# Substitutions in a minibinder against an HD/PDEase domain

The target is an HD/PDEase domain-containing protein from unclassified Deltaproteobacteria.

Target sequence: MDAVKLSHGATSERNQRLWALVAPRYGTLDLSHDRLHVVRVHHWALELAAAEGLDVDLAGAAGLVHDLVEIPKDHPDRSKASQRSAEAARGPLEAAGYDPMEIEQVAEAVAGSSWSAGQAPVSRLAAVLQDADRLDAIGAVGMARCFVCAQSFNRGQGLLYAPGDPLHRTDRALDDKAHAVDHFFVKLMRLAEGMHTVAGRQEAALRHATMVAFLEALGRELG

Starting binder sequence: MKKKRKEWERKLKKSSIFFQLKVIITSLEEIEELEEEIERKKEEGGGSEEEIEELEERAERQKKRLIRVLEQLVKDLIKFFND

Here is the predicted structure of the unmutated complex.
């Protein structure tokens, strides 16, 4: 398996040390939450922090550790995933050279990063991390991750889309556990408006337009 | 079905276009804020060369991101009015 490296020009030496420590902790069997997801979030955390005039090193670190603990979507403790990732990050952050104040800022940002929690970000760093993570859920890469996740979650129990209303044109209840495409309307198509940073909204606008074009094409193909 | 699909598609495209417009407005506001800060630091004579260069780089990157949204908006408007 090819090594997954950090290649962004703003990636710091501490970010590189941190990645060496945490990369082995990310799994290799779930394409929707692989090491490449983490690298993409790291890259966008760096971009958004630079745009906001924030500490780029800390934002890069937050991206690298944000997804350390994955809890299945149907597990009772699913809501604790971000908090547990924050706690798991402390050791690697210390070993990579971050001081206690820096560690607390990163951990706080990670702990509050879940979209389903619905809470406003606790800091500007948290806003950057939330945007970077949510960007990876939309656009071309986000749509690919959506279908990979659906296959893993509902194999044998679900369909690619709702027969009779694939694109949710009626008042029927959405069910993204039963219909993979329903996830677009449950979550993905709503994420762009929830971006906190101007640069996040700029990229989200492009990714949202990509998803609209995809749904238009899908409608033609399903006739 | 074809009429219902066309109405649904136009709704999605319109929503995306309005979001792009909102993003363009906030982008212009942020660029203005950066440019005012740069001018203040240059006029005061107290801002370091490094601080001014960093702000100028942020403003330039912000303009490049704005241009990408504008390009998408033009494409989407042309398609929207040609449908």
């Amino acid at each position: 398996m090819d090594a997954v490296k950090l290649s962004h020009g703003a990636t710091s030496e501490r970010n590189q040390r941190l990645w060496a420590l945490v990369a082995p902790r990310y799994g290799t069997l779930d394409l929707s939450h692989d090491r490449l997801h983490v690298v993409r979030v790291h890259h966008w955390a760096l971009e958004l922090a630079a745009a906001e005039g924030l500490d780029v090193d800390l934002a890069g670190a937050a991206g690298l550790v944000h997804d350390l603990v994955e809890i299945p979507k149907d597990h009772p403790d699913r809501s604790k995933a971000s908090q547990r990732s924050a706690e798991a990050a402390r050791g690697p952050l210390e070993a990579a050279g971050y001081d206690p104040m820096e560690i607390e800022q990163v951990a706080e940002a990670v702990a509050g990063s879940s979209w389903s929690a619905g809470q406003a970000p606790v800091s500007r760093l948290a806003a950057v991390l939330q945007d970077a993570d949510r960007l990876d859920a939309i656009g071309a890469v986000g749509m690919a991750r959506c279908f990979v996740c659906a296959q893993s979650f509902n194999r044998g129990q679900g369909l690619l889309y709702a027969p009779g209303d694939p694109l949710h044109r009626t008042d029927r209840a959405l069910d993204d556990k039963a219909h993979a495409v329903d996830h677009f309307f449950v979550k993905l198509m709503r994420l762009a408006e929830g971006m906190h940073t101007v640069a996040g909204r700029q990229e989200a606008a492009l990714r949202h337009a990509t998803m609209v074009a995809f749904l238009e094409a899908l409608g033609r193909e399903l006739g | 079905m074809k009429k219902k699909r066309k109405e649904w598609e136009r709704k999605l495209k319109k929503s995306s276009i309005f979001f792009q417009l909102k993003v363009i407005i906030t982008s212009l506001e942020e660029i203005e804020e950066l440019e005012e800060e740069i001018e203040r630091k240059k006029e005061e004579g107290g801002g370091s060369e490094e601080e001014i260069e960093e702000l100028e780089e942020r403003a330039e990157r912000q303009k490049k991101r704005l241009i990408r949204v504008l390009e998408q908006l033009v494409k989407d408007l042309i398609k929207f009015f040609n449908d």

Every structure and outcome here comes from a computational prediction, and none was measured by experiment.

## Trial 1: S27Q

The starting design is our first reference. In its first helix, Ser27 hydrogen-bonds to the target's Gln202. What happens when S27Q puts a longer polar side chain there?

The modelled interaction gets much weaker. Gln27 keeps the hydrogen bond and packs against the target's Val198 and Gln202, while the binder's Arg65 trades its bond to Gln202 for a salt bridge with the target's Glu47. The extra length may crowd a spot that suits serine.

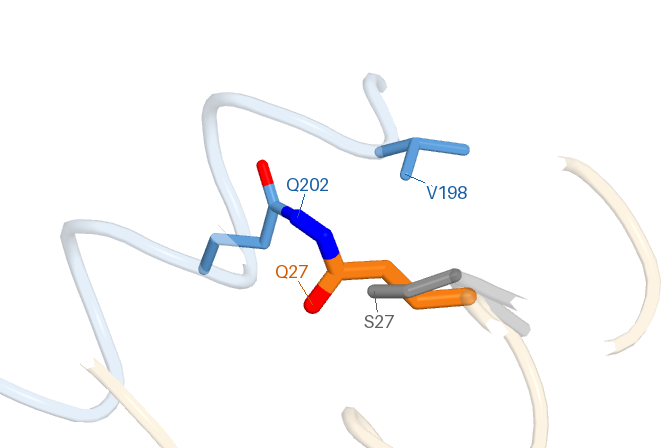
S27Q beside the target's Val198 and Gln202, with the old side chain gray, the new one orange and target residues blue. These views use one predicted model apiece and draw its polar contacts as dashes; the text counts only contacts that most of the models share.

## Trial 2: S16T, F19Y and V69L

The binder's Ser16 grazes the target's His208, Ala209 and Val212. Its Phe19 rests on the target's Ala192, Glu193, Arg201 and Ala205, and its Val69 on Gln202. How does the design fare with all three slightly enlarged?

It is a far poorer predicted binder. Thr16 packs on His208, and Tyr19 hydrogen-bonds to the backbone of Ala192 but leaves Arg201. Leu69 only brushes the target's Ala205 and Leu206, and the binder's Leu12 loses the target's Leu215. Added bulk may unsettle the helices, though no single substitution can be blamed.

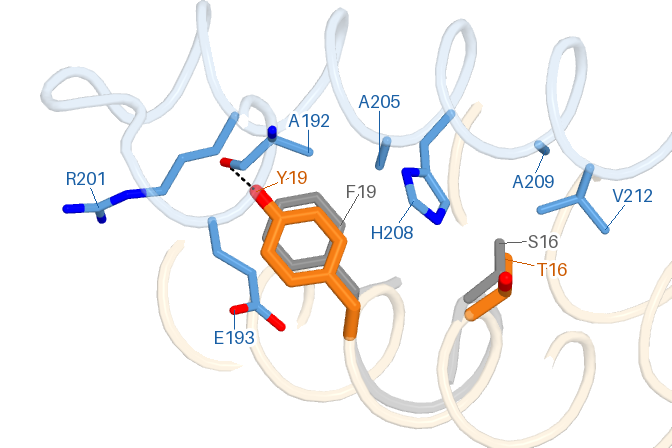
F19Y and S16T near the target's Ala192, Glu193, Ala205 and His208.

## Trial 3: L66K

Leu66, in the binder's second helix, makes only glancing contact with the target's Gln202. What does a lysine do here?

L66K is predicted to be strongly deleterious, and the binder can no longer be placed with confidence. So light a contact hardly explains this. Leucine may help hold the binder's own helices together, a role that suits a charged side chain poorly.

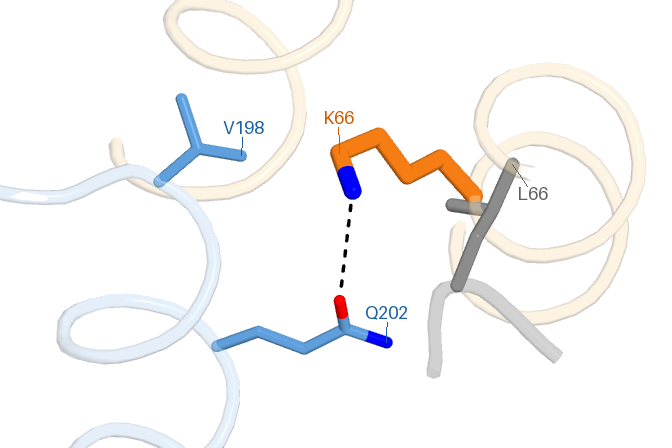
L66K with the target's Val198 and Gln202.

## Trial 4: R61Q

The binder's Arg61 just reaches the target's Glu47. Does it matter if R61Q removes the positive charge?

The substitution is predicted to be neutral. Gln61 makes no lasting contact with the target, so the arginine probably contributes little in this reference.

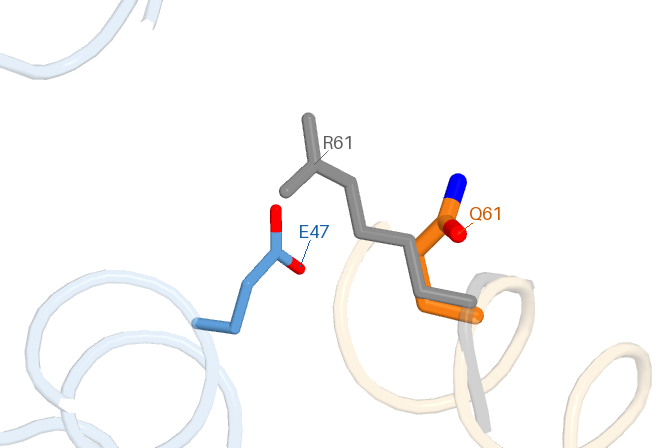
R61Q and the target's Glu47.

## Trial 5: W8F

Trp8, early in the binder's first helix, lies against the target's Leu167, Arg169 and Phe185. How does the smaller ring of phenylalanine compare?

The design ranks about the same, and the reference keeps tryptophan. Phe8 touches the same residues, which suggests that one ring covers this patch adequately.

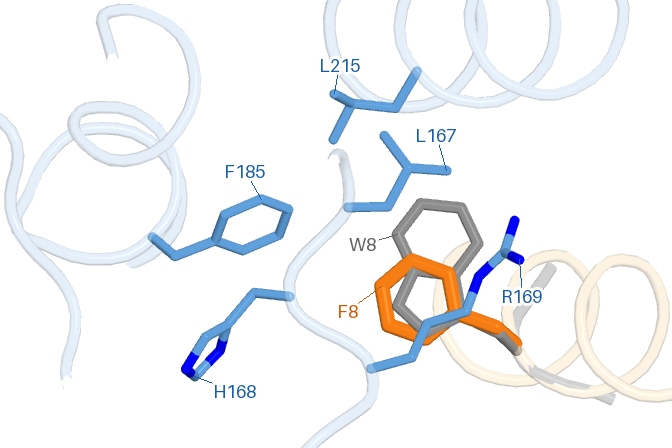
W8F among the target's Leu167, Arg169 and Phe185.

## Trial 6: V69N

The binder's Val69 packs against the target's Gln202. What follows when V69N offers that glutamine a polar neighbor?

The variant is inferior by the score. Asn69 still packs on Gln202 and adds a hydrogen bond to its backbone, and the binder's Gln20 now meets the target's Ala205. The bond may not repay the cost of taking an amide out of water, and asparagine also tends to sit poorly in helices.

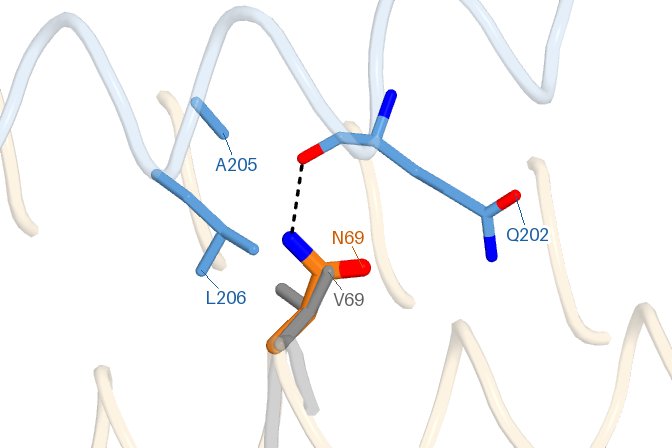
V69N beside the target's Gln202, Ala205 and Leu206.

## Trial 7: Q62I

Gln62, in the binder's second helix, hydrogen-bonds to the target's Gln202. What is the effect of a nonpolar isoleucine in its place?

Q62I is predicted to be beneficial, and this design becomes the reference. Ile62 packs on the target's Val198 and hydrogen-bonds to Gln202 through its own backbone. The binder's Arg58 gains packing and a hydrogen bond at the backbone of the target's Glu52, although it also nears the like-charged Arg124, and the binder's Arg65 loses its bond to Gln202. Covering Val198 with a hydrophobic side chain is the likely source of the gain.

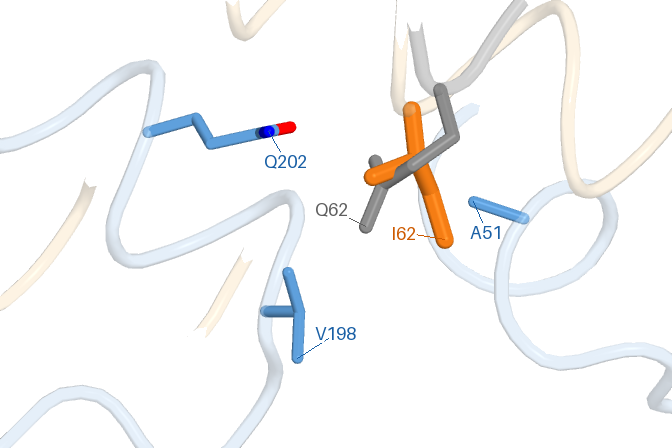
Q62I with the target's Ala51, Val198 and Gln202.

## Trial 8: W8H

Back at the binder's Trp8, the target partners are Leu167, Arg169 and Phe185. What if the ring is both smaller and more polar?

With W8H, the modelled interaction is essentially unchanged, and tryptophan stays. His8 packs on Arg169 and hydrogen-bonds to the backbone of Leu167, but no longer packs on Phe185. The polar contact may offset the lost packing.

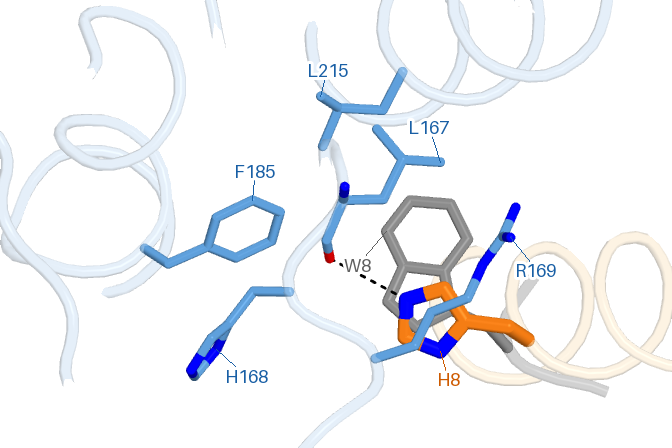
W8H near the target's Leu167, Arg169 and Phe185.

## Trial 9: L12I, E54K and R58M

The binder's Leu12 sits on the target's Met189, Val212 and Leu215, while its Glu54 has no regular partner. Its Arg58 lies along the target's Ala51, Glu52 and Gly53, bonding to the backbone of the first two, close to Arg124. What do these substitutions add up to?

Together they are predicted to be neutral, and none is kept. Ile12 retains only Val212, but the binder's Trp8 picks up Leu215. Met58 preserves the packing, without the hydrogen bonds or the like-charge approach, and Lys54 bonds to the backbone of Gly53. Gains and losses may cancel.

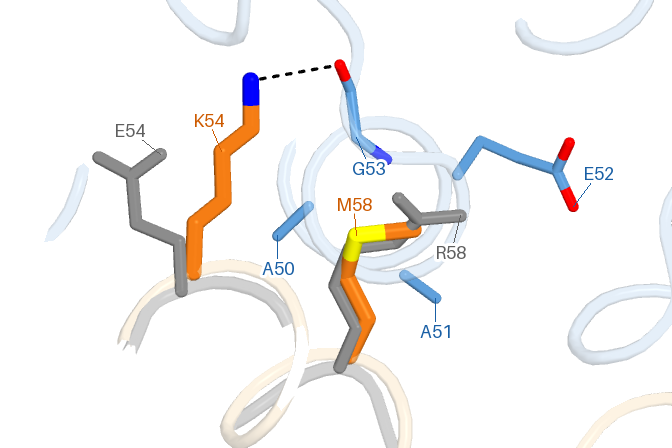
R58M and E54K alongside the target's Ala51, Glu52 and Gly53.

## Trial 10: R5Y, R65T and V69Q

The binder's Arg5 packs on the target's Arg169 despite their shared charge. Its Arg65 forms a salt bridge with the target's Glu47 and lies on Ala199 and Gln202, the latter also touched by the binder's Val69. How does replacing all three turn out?

The design ranks far worse, and the prediction finds no reliable arrangement for the complex. There are thus no new contacts to interpret. An amide at position 69 echoes the unfavorable V69N, but either of the other substitutions could be responsible.

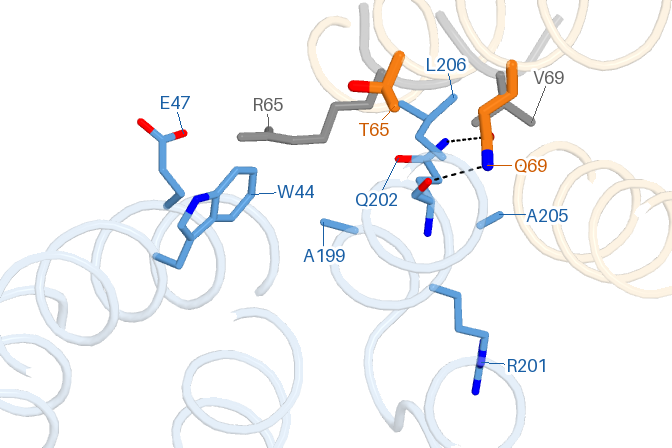
R65T and V69Q with the target's Glu47, Ala199, Gln202 and Leu206.

## Trial 11: F19L

In the current reference, the binder's Phe19 covers the target's Ala192, Glu193 and Ala205. What changes with an aliphatic side chain?

F19L ranks level with the reference and is not adopted here. Leu19 keeps those contacts and also reaches the target's His208. The site appears to accept nonpolar packing with or without a ring.

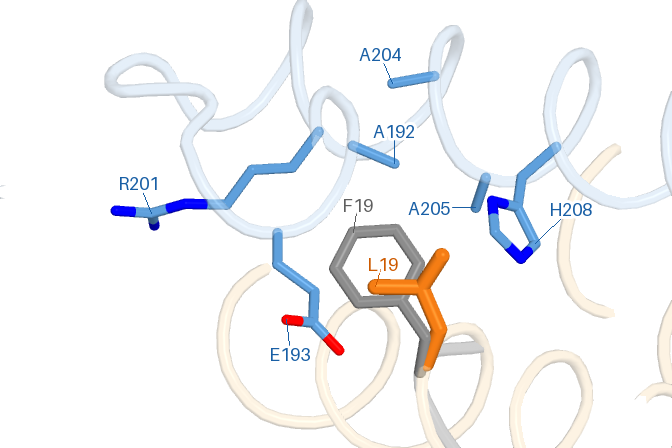
F19L against the target's Ala192, Glu193, Ala205 and His208.

## Trial 12: R5L, S27H and R65D

On the binder, Arg5 lies against the target's Arg169, Ser27 bonds to Gln202, and Arg65 pairs with Glu47 while packing on Ala199 and Gln202. Where do leucine, histidine and aspartate at these positions lead?

The result is a much poorer predicted binder, docked in a different way. Leu5 has no persistent contact, His27 packs on the target's Leu21, and Asp65 on its Pro24. In the original pose, histidine might crowd position 27, as glutamine seemed to, and aspartate might repel Glu47. The trial cannot separate these possibilities.

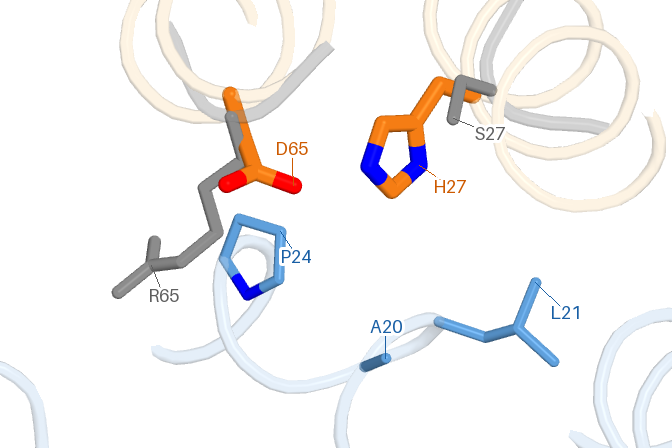
R65D and S27H near the target's Ala20, Leu21 and Pro24, with the reference binder overlaid on the variant's pose.

## Trial 13: I62L

The binder's Ile62 packs on the target's Val198, and its backbone bonds to Gln202. Does moving the side chain's branch point make a difference?

The two designs are comparable by the score, so isoleucine remains. Leu62 keeps both interactions and also touches the target's Ala199. Hydrophobic character seems to count for more here than exact shape.

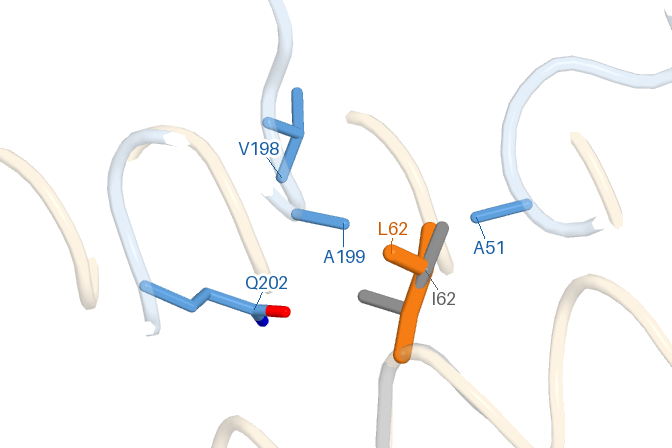
I62L with the target's Val198, Ala199 and Gln202.

## Trial 14: R58Y

The binder's Arg58 runs along the target's Ala51, Glu52 and Gly53, with hydrogen bonds to the backbone and the target's Arg124 nearby. How does an uncharged aromatic side chain do?

R58Y makes the modelled interaction far weaker. Tyr58 escapes the like charge and still bonds to Ala51, but loses the bond to Glu52 and the packing on Gly53. Methionine was tolerated without either bond, albeit alongside other substitutions, so the trouble may be a rigid ring where a flexible chain fits.

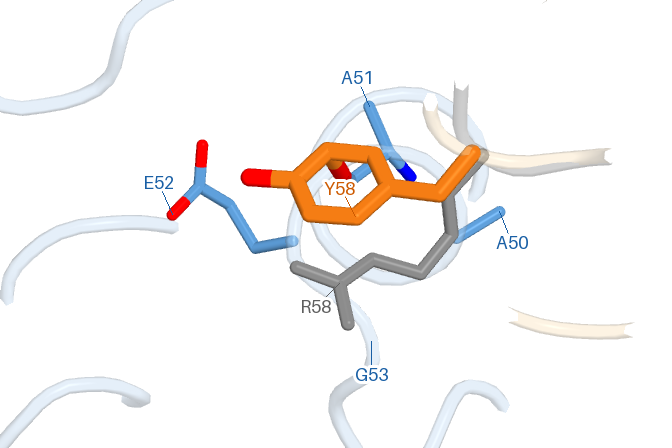
R58Y beside the target's Ala51, Glu52 and Gly53.

## Trial 15: K4E, F19L and R65G

The binder's Lys4 has no stable partner on the target. Its Phe19 rests on the target's Ala192, Glu193 and Ala205, and its Arg65 pairs with Glu47 and packs on Ala199 and Gln202. What is the combined effect of a charge reversal, a leucine and a glycine?

This design is a better predicted binder, and all three substitutions enter the reference. Glu4 also stays clear of the target, Leu19 adds His208, and Gly65 only skims Gln202. The binder's Arg61 now makes the salt bridge to Glu47 and packs on the target's Ala50 and Ala51.

F19L alone was neutral, which points to the other substitutions or to the combination. Removing the side chain at position 65 may relieve crowding, and Glu4 may stabilize a very basic stretch of helix, but neither was tested alone.

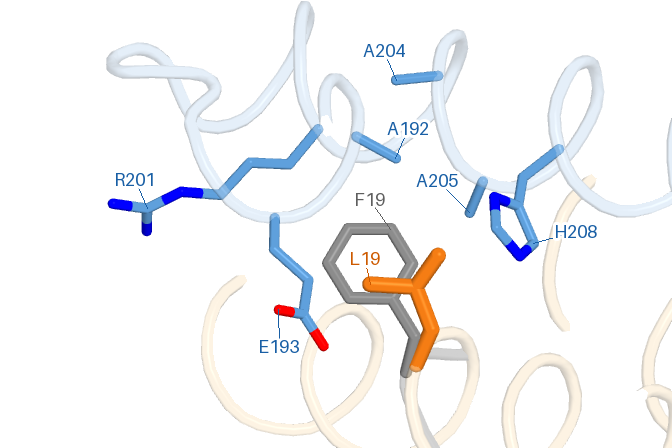
F19L with the target's Ala192, Glu193, Ala205 and His208.

## The resulting design

The best design carries K4E, F19L, Q62I and R65G. It ranks better than the starting design, and its interface is predicted with confidence.

Final binder sequence: MKKERKEWERKLKKSSIFLQLKVIITSLEEIEELEEEIERKKEEGGGSEEEIEELEERAERIKKGLIRVLEQLVKDLIKFFND

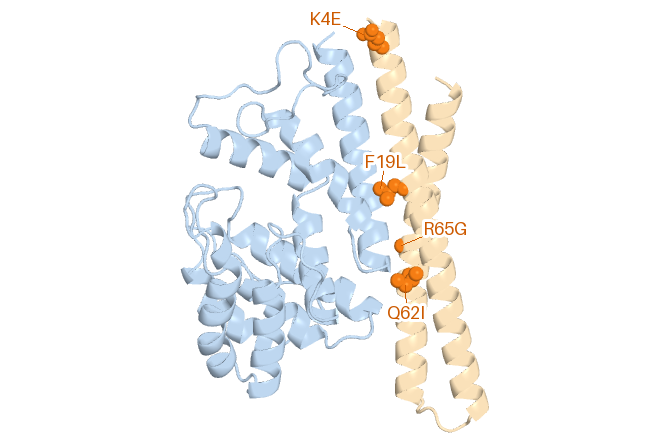
The whole final complex, with the target pale blue, the binder pale orange and side chains that differ from the start as orange spheres.

## What does this target want from a binder?

The predictions favor a close fit around the target's Val198 and Gln202. On the binder, that means isoleucine or leucine at position 62, a small serine at 27, valine at 69 and the retained leucine at 66. Arginine is dispensable at 65, where the best design has glycine and Arg61 serves the target's Glu47.

Farther out, the predictions accept phenylalanine or leucine at binder position 19, against the target's Ala192 and Ala205, and any of the rings tried at position 8, beside Leu167 and Arg169. Position 58 seems to suit a long, flexible side chain. The binder's Lys13 and Lys79 form salt bridges with the target's Glu216, though their importance is untested.

The predictions disfavor glutamine at binder position 27, lysine at 66, asparagine at 69 and tyrosine at 58. An added hydrogen bond is no guarantee of stronger predicted binding, and the only improvement traceable to a single substitution comes from placing a hydrophobic side chain against the target's Val198.